# Side-chain swaps in a minibinder against a HEPN domain-containing protein

The target was a HEPN domain-containing protein.

Target sequence: MASQRTCDAVIIAGRMSKANEFFDAAGHLGDEMPNAAGDLYVDAGVAASDVICCLRLGVHSNTGNHAEAAALLKRADSGSERHLNTLLNLKNKAAYTHQHLTSAELKRMTRAAQHLVEAARLALASRG

Starting binder sequence: MRLLRALKAEVDYMLEFAGIDPNSDIYRHLKAAQALMEIAIRKGDEETVETAERLTKSVLRDQ

Every structure and effect on binding described here is a prediction model's presumably sensible guess, and none was measured.

## Where binder helices 2 and 3 meet the target

The first design, Arg42→Tyr + Leu55→Lys, was predicted to bind far worse than the starting binder, which remained the incumbent. Arg42 on helix 2 had formed a salt bridge with target Glu32, and Leu55 on helix 3 had rested against target Phe22 and Ala25. The variant could not be placed reliably, but losing a charge pair and pushing a charge into a nonpolar patch were both plausible costs.

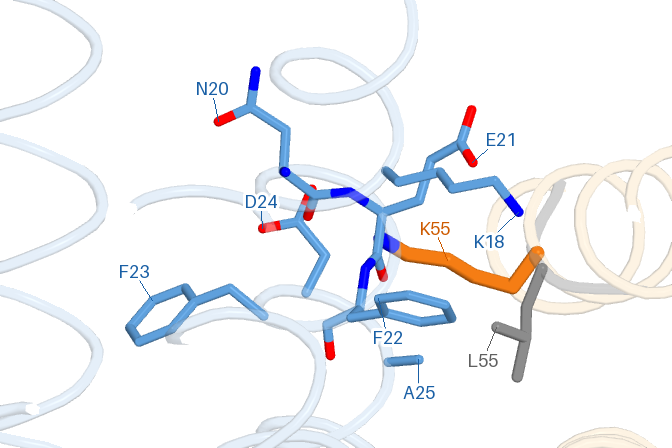
Leu55→Lys overlaid on the earlier pose near target Phe22 and Ala25, with the old side chain gray, the new one orange and target residues blue. The close-ups each come from a single predicted structure, whose polar contacts are dashed; the text goes by what most predictions agree on, which may be fewer bonds.

Thr51→Val + Arg61→Ala was predicted to be tolerated, with no clear gain, and was not kept. Valine, similar in shape to threonine, touched the same target residues: Asp24, Ala25 and His28. Position 61, also on helix 3, had no lasting contact either way. New hydrogen bonds from binder Glu47 to target His28 and binder Ser58 to target Lys18 brought no evident benefit.

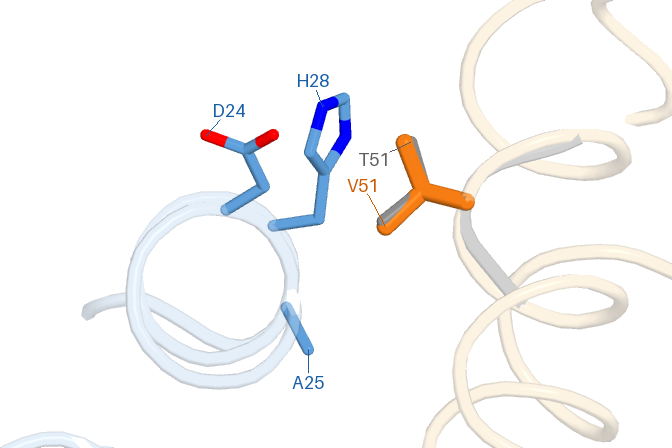
Thr51→Val beside target Asp24, Ala25 and His28.

For Ile39→Met + Arg42→Asn, the predicted effect was strongly negative. Methionine lay against target Leu29 and Glu32 as isoleucine had, whereas the short, neutral asparagine gave up the salt bridge to Glu32. That loss was the most visible explanation, although the more flexible methionine may have contributed.

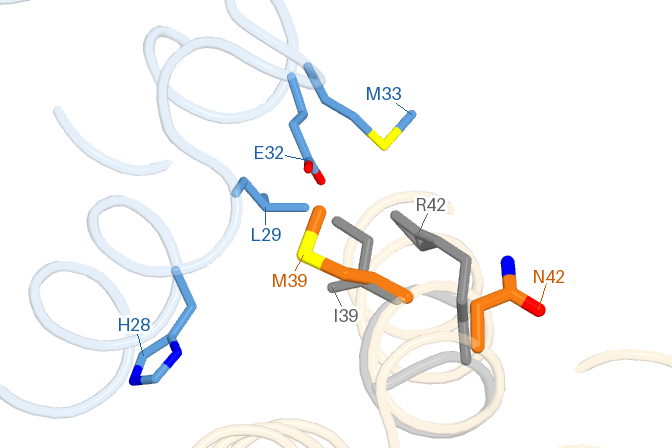
Ile39→Met + Arg42→Asn with target His28, Leu29, Glu32 and Met33.

Asp12→Ser + Thr51→Ile was predicted to weaken binding greatly. Position 12 on helix 1 never engaged the target steadily, and Ile51 kept threonine's partners, so the contacts did not explain the drop. Isoleucine may have been too bulky there, or serine may have destabilized helix 1.

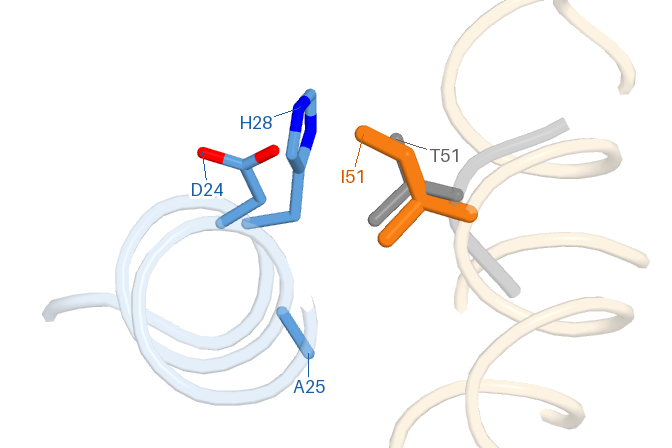
Thr51→Ile next to target Asp24, Ala25 and His28.

Arg28→Lys + Ser58→Asp was predicted to impair binding. Arg28 on helix 2 had paired with target Asp43, despite the nearby positive charge of target Lys91, while lysine only grazed target Asp39. On helix 3, Ser58 had hydrogen-bonded to target Glu21, and aspartate set a negative charge beside that acid. Either change could have hurt.

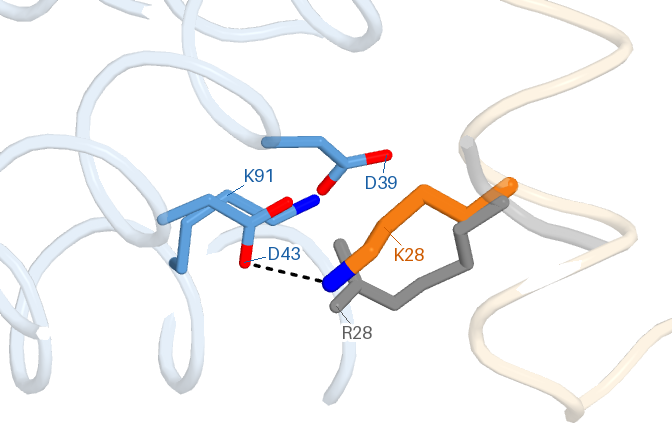
Arg28→Lys among target Asp39, Asp43 and Lys91.

The single swap Leu55→Phe was predicted to improve binding, and this design became the incumbent. Phenylalanine retained leucine's contacts with target Phe22 and Ala25 and also reached target Leu40. Meanwhile, binder Thr51 lost touch with Ala25, and binder Asp62 lost its salt bridge to target Lys18. The ring apparently suited this nonpolar patch better than leucine, though the contacts alone did not establish why.

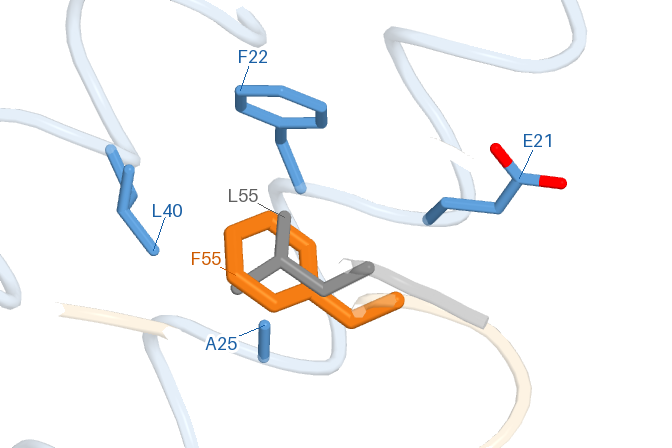
Leu55→Phe with target Glu21, Phe22, Ala25 and Leu40.

His29→Tyr + Glu47→His was predicted to be very damaging. His29 on helix 2 had leaned on target Phe22 and hydrogen-bonded to target Asp43. Tyrosine did both and added target Leu40, while His47 stayed against target His28 as glutamate had. No lost contact accounted for the result; crowding by the larger ring or removal of the charge at 47 might have.

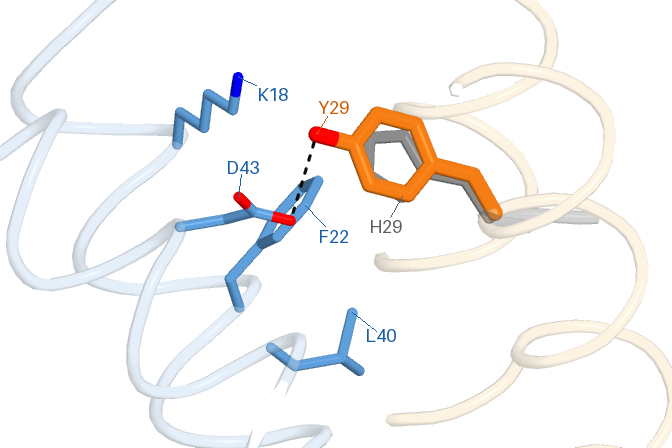
His29→Tyr near target Lys18, Phe22, Leu40 and Asp43.

## Helix 3 and the target stretch from Lys18 to His28

Thr51→Val + Ser58→Met was predicted to strengthen binding, and both swaps joined Phe55 in the incumbent. Val51 kept threonine's contacts with target Asp24 and His28. Met58 traded serine's hydrogen bond for packing along target Lys18, Glu21 and Phe22. Binder Arg54 also gained a salt bridge to Glu21, and binder Asp62 regained its bridge to Lys18. Since Val51 had looked neutral in another pairing, methionine's long nonpolar chain was the likelier contributor, though it was not tested alone.

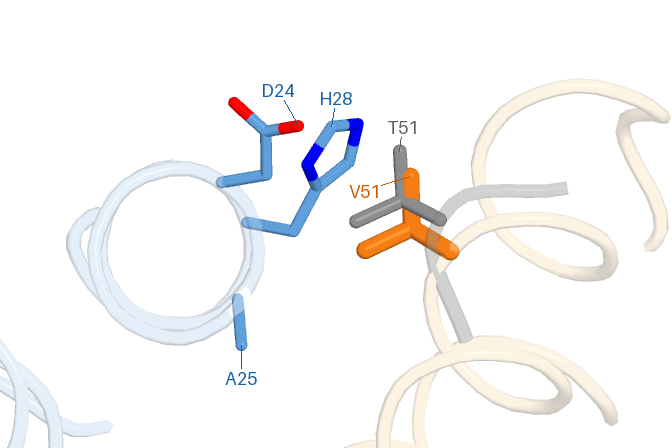
Thr51→Val alongside target Asp24, Ala25 and His28.

With Glu47→Leu + Arg54→Lys, the design was predicted to bind worse. Leucine still met target His28. Arg54, however, had formed salt bridges with both target Glu21 and Asp24, and lysine merely lay against Glu21. Arginine's broad guanidinium group can span neighboring acids more easily than lysine's single amine, which may explain the difference.

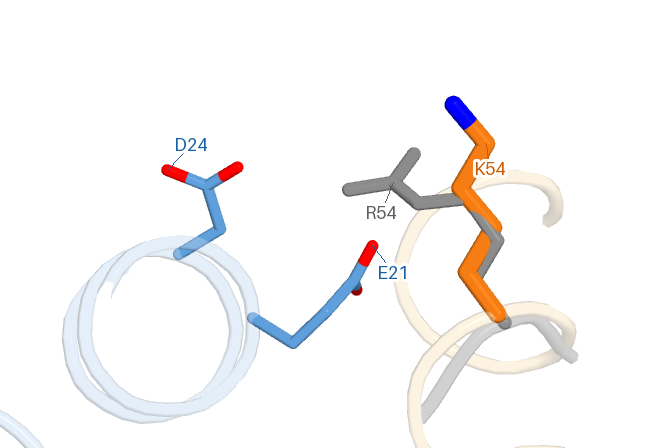
Arg54→Lys opposite target Glu21 and Asp24.

The predicted effect of Val51→Ile + Met58→Arg was negative. Ile51 kept valine's partners. Arg58 preserved methionine's packing and added a salt bridge to target Glu21, plus hydrogen bonds to target Ser17 and the backbone of target Gly14. Yet binder Arg54 and Asp62 lost their salt bridges, suggesting that the new arginine competed with an existing charge network. Extra bulk at 51 may also have mattered.

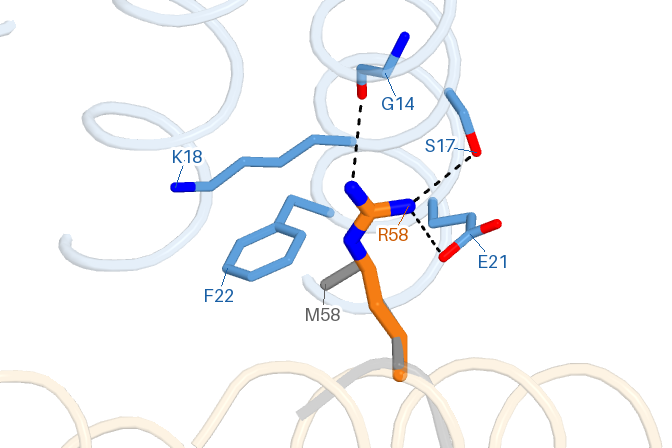
Met58→Arg with target Gly14, Ser17, Lys18, Glu21 and Phe22.

## The area around target Asp39 and the interface edges

Ile26→Leu + Ala32→Tyr, both on helix 2, was predicted to be advantageous, and the pair was carried forward. Neither residue at 26 held a contact with the target. Ala32 had reached only target Leu40, whereas tyrosine spread across target Ala36, Asp39 and Leu40 and hydrogen-bonded to Asp39. A ring tipped with a hydroxyl plausibly suited this partly nonpolar, partly acidic surface, although the two swaps were never separated.

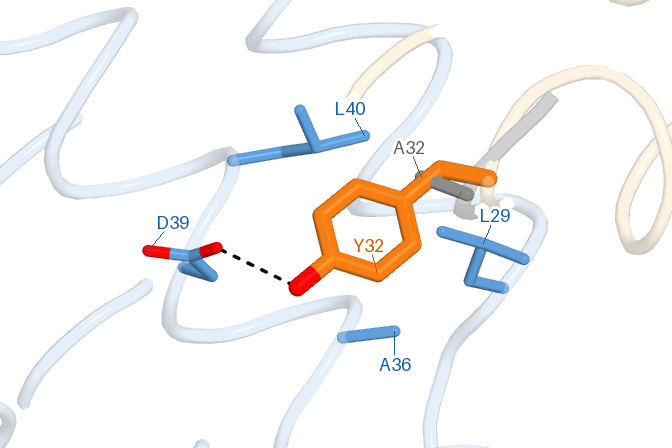
Ala32→Tyr beside target Leu29, Ala36, Asp39 and Leu40.

Glu10→Arg + Gln63→Ser was predicted to leave binding about the same, so the incumbent stayed. Position 10 on helix 1 and position 63 at the chain's end had no consistent target partner before or after, which fitted the neutral result.

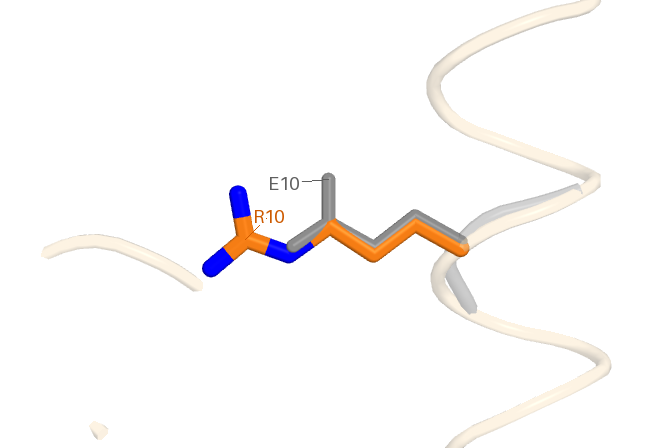
Glu10→Arg, with no target residue near enough to be drawn.

Arg42→Pro + Glu47→Asp was predicted to weaken binding. Proline removed the salt bridge to target Glu32, and the shorter acid at 47 only brushed target His28, where glutamate had packed. Proline also lacks a backbone amide hydrogen and may have disturbed helix 2.

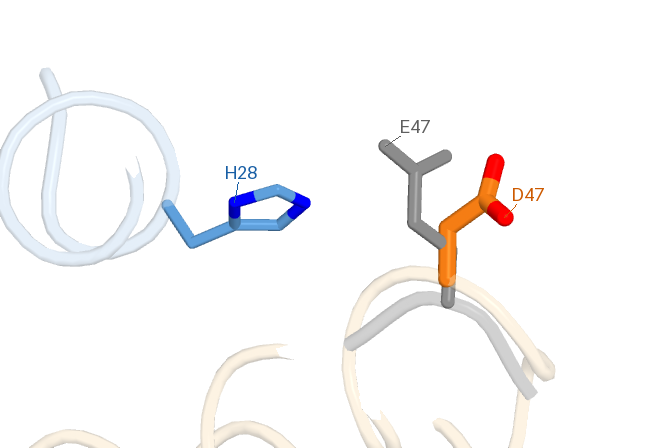
Glu47→Asp next to target His28.

A design carrying Arg28→Lys + Arg54→Lys was predicted to bind worse. In the incumbent, Arg28 bridged target Asp39 and Asp43, and Arg54 bridged target Glu21 and Asp24. Lys28 kept only the bridge to Asp43, and Lys54 kept neither of its own. Because net charge was unchanged, arginine's reach and shape seemed to matter at one or both sites.

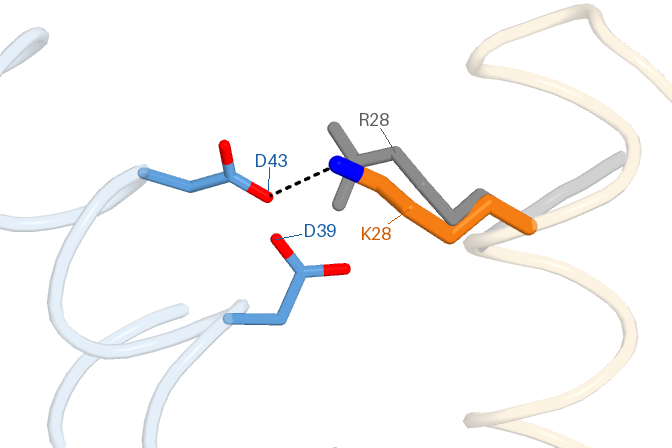
Arg28→Lys facing target Asp39 and Asp43.

Arg42→His + Val51→His was predicted to impair binding severely. His42 did not maintain arginine's link to target Glu32. His51 still touched target Asp24 and His28, but binder Glu47 lost its contact with His28. The missing salt bridge, a ring too large for position 51, or both could have been responsible.

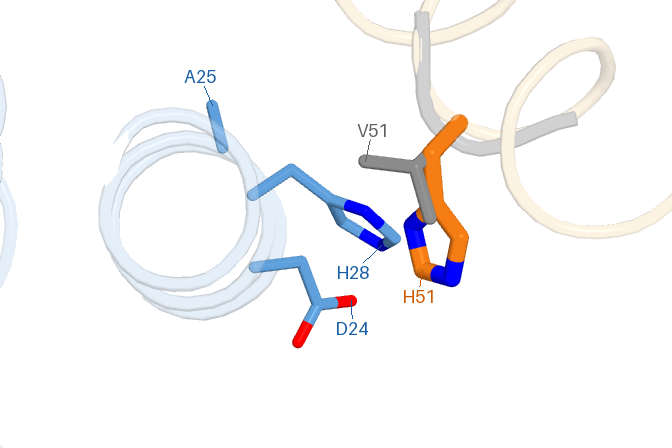
Val51→His with target Asp24, Ala25 and His28.

## The central patch around target Phe22 and Ala25

For His29→Ile + Arg54→Asn, the predicted effect was large and negative. Isoleucine could not replace histidine's hydrogen bond to target Asp43 and only skimmed target Phe22, Leu40 and Asp43. Asparagine lost arginine's salt bridges and scarcely reached target Glu21. Both helices thus gave up polar anchors, a likely source of the decline.

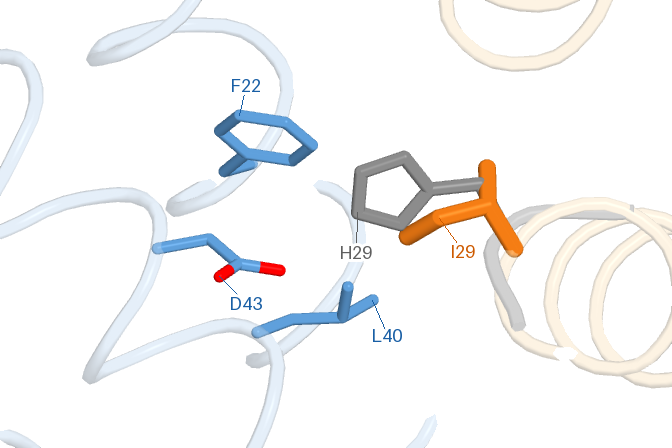
His29→Ile near target Phe22, Leu40 and Asp43.

On its own, Phe55→Val was predicted to be tolerated, with little change, and the incumbent kept Phe55. Valine held on to target Phe22 and Ala25 but not Leu40, while binder Val51 picked up a contact with Ala25. Neither an aromatic ring nor the reach to Leu40 therefore seemed essential here, perhaps because binder Tyr32 now covered that leucine.

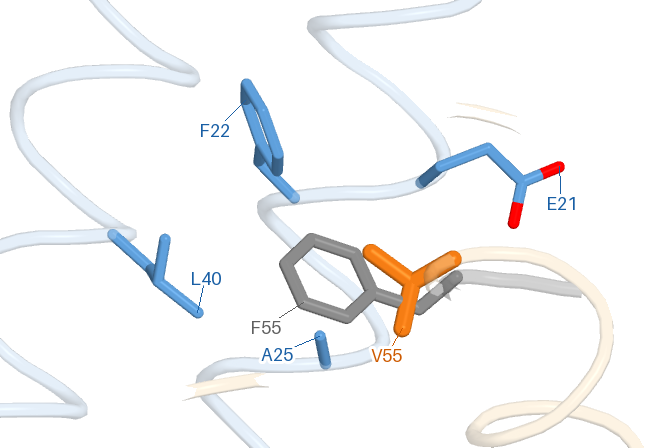
Phe55→Val among target Glu21, Phe22, Ala25 and Leu40.

His29→Met + Ile39→Asn was predicted to be highly damaging. Methionine settled against target Phe22 and Leu40 but lacked the hydrogen bond to target Asp43. Asn39 exchanged isoleucine's packing against target Leu29 and Glu32 for a hydrogen bond to the backbone of target His28. The new contacts apparently did not repay the lost ones.

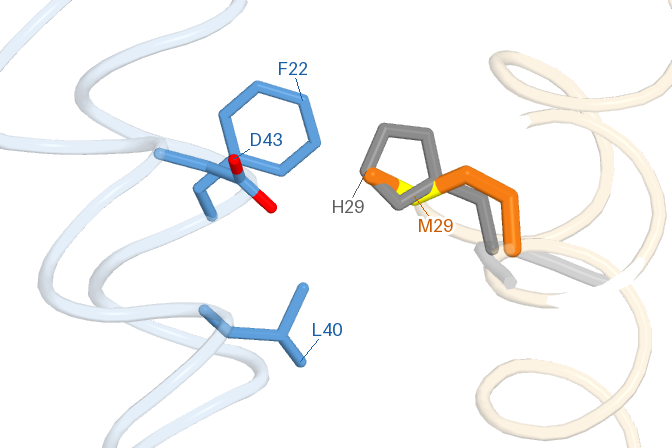
His29→Met beside target Phe22, Leu40 and Asp43.

Val51→Leu + Asp62→Ser was predicted to bind much worse. Leucine added target Ala25 to valine's contacts, but binder Ile39 parted from target Leu29 and binder Glu47 from target His28, as though the larger side chain had wedged the surfaces apart. Ser62, meanwhile, made only glancing contact with target Lys18 in place of a salt bridge.

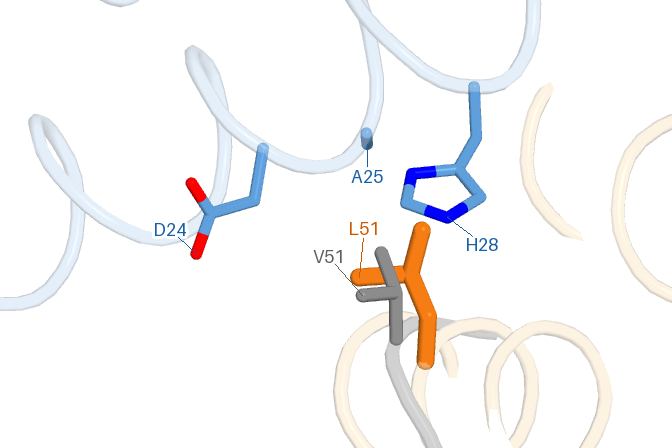
Val51→Leu alongside target Asp24, Ala25 and His28.

## The whole interface

The best design combined Ile26→Leu + Ala32→Tyr + Thr51→Val + Leu55→Phe + Ser58→Met. It was predicted to bind far better than the starting binder, with a confidently modelled interface.

Final sequence: MRLLRALKAEVDYMLEFAGIDPNSDLYRHLKYAQALMEIAIRKGDEETVEVAERFTKMVLRDQ

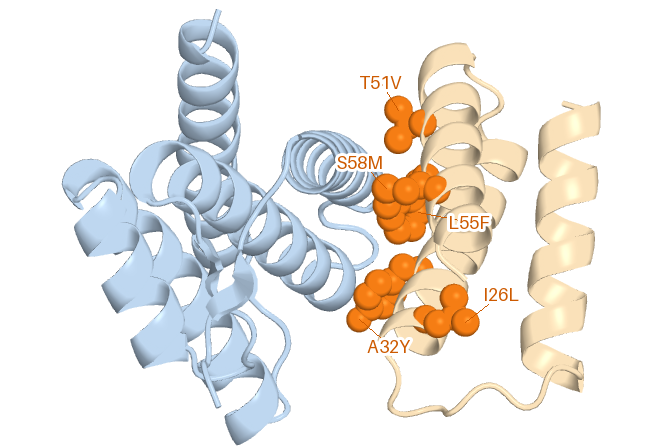
The final complex, with the target pale blue, the binder pale orange and side chains that differ from the start as orange spheres.

At the center, the predictions favored nonpolar binder side chains: Phe55, or valine in the final background, against target Phe22 and Ala25, with Leu36 and Ile39 over target Leu29. They also favored designs with Met58 along target Lys18, Glu21 and Phe22, and with Tyr32 across target Ala36, Asp39 and Leu40, though each arrived with a second swap.

Around that center, the favored designs complemented the target's charges. Binder Arg28 paired with target Asp39 and Asp43, binder Arg42 with target Glu32, binder Arg54 with target Glu21 and Asp24, and binder Asp62 with target Lys18. Binder His29 hydrogen-bonded to target Asp43. Next to target His28, the preference was for Glu47 and a small branched residue, valine or threonine, at 51.

The warnings all came from paired swaps, so individual blame was uncertain. The predictions went against designs that replaced His29 or Arg42, substituted lysine for Arg28 or Arg54, enlarged position 51, made position 39 polar, or put a charge at 55 or 58. Added contacts were no guarantee of better predicted binding, especially when they displaced existing ones.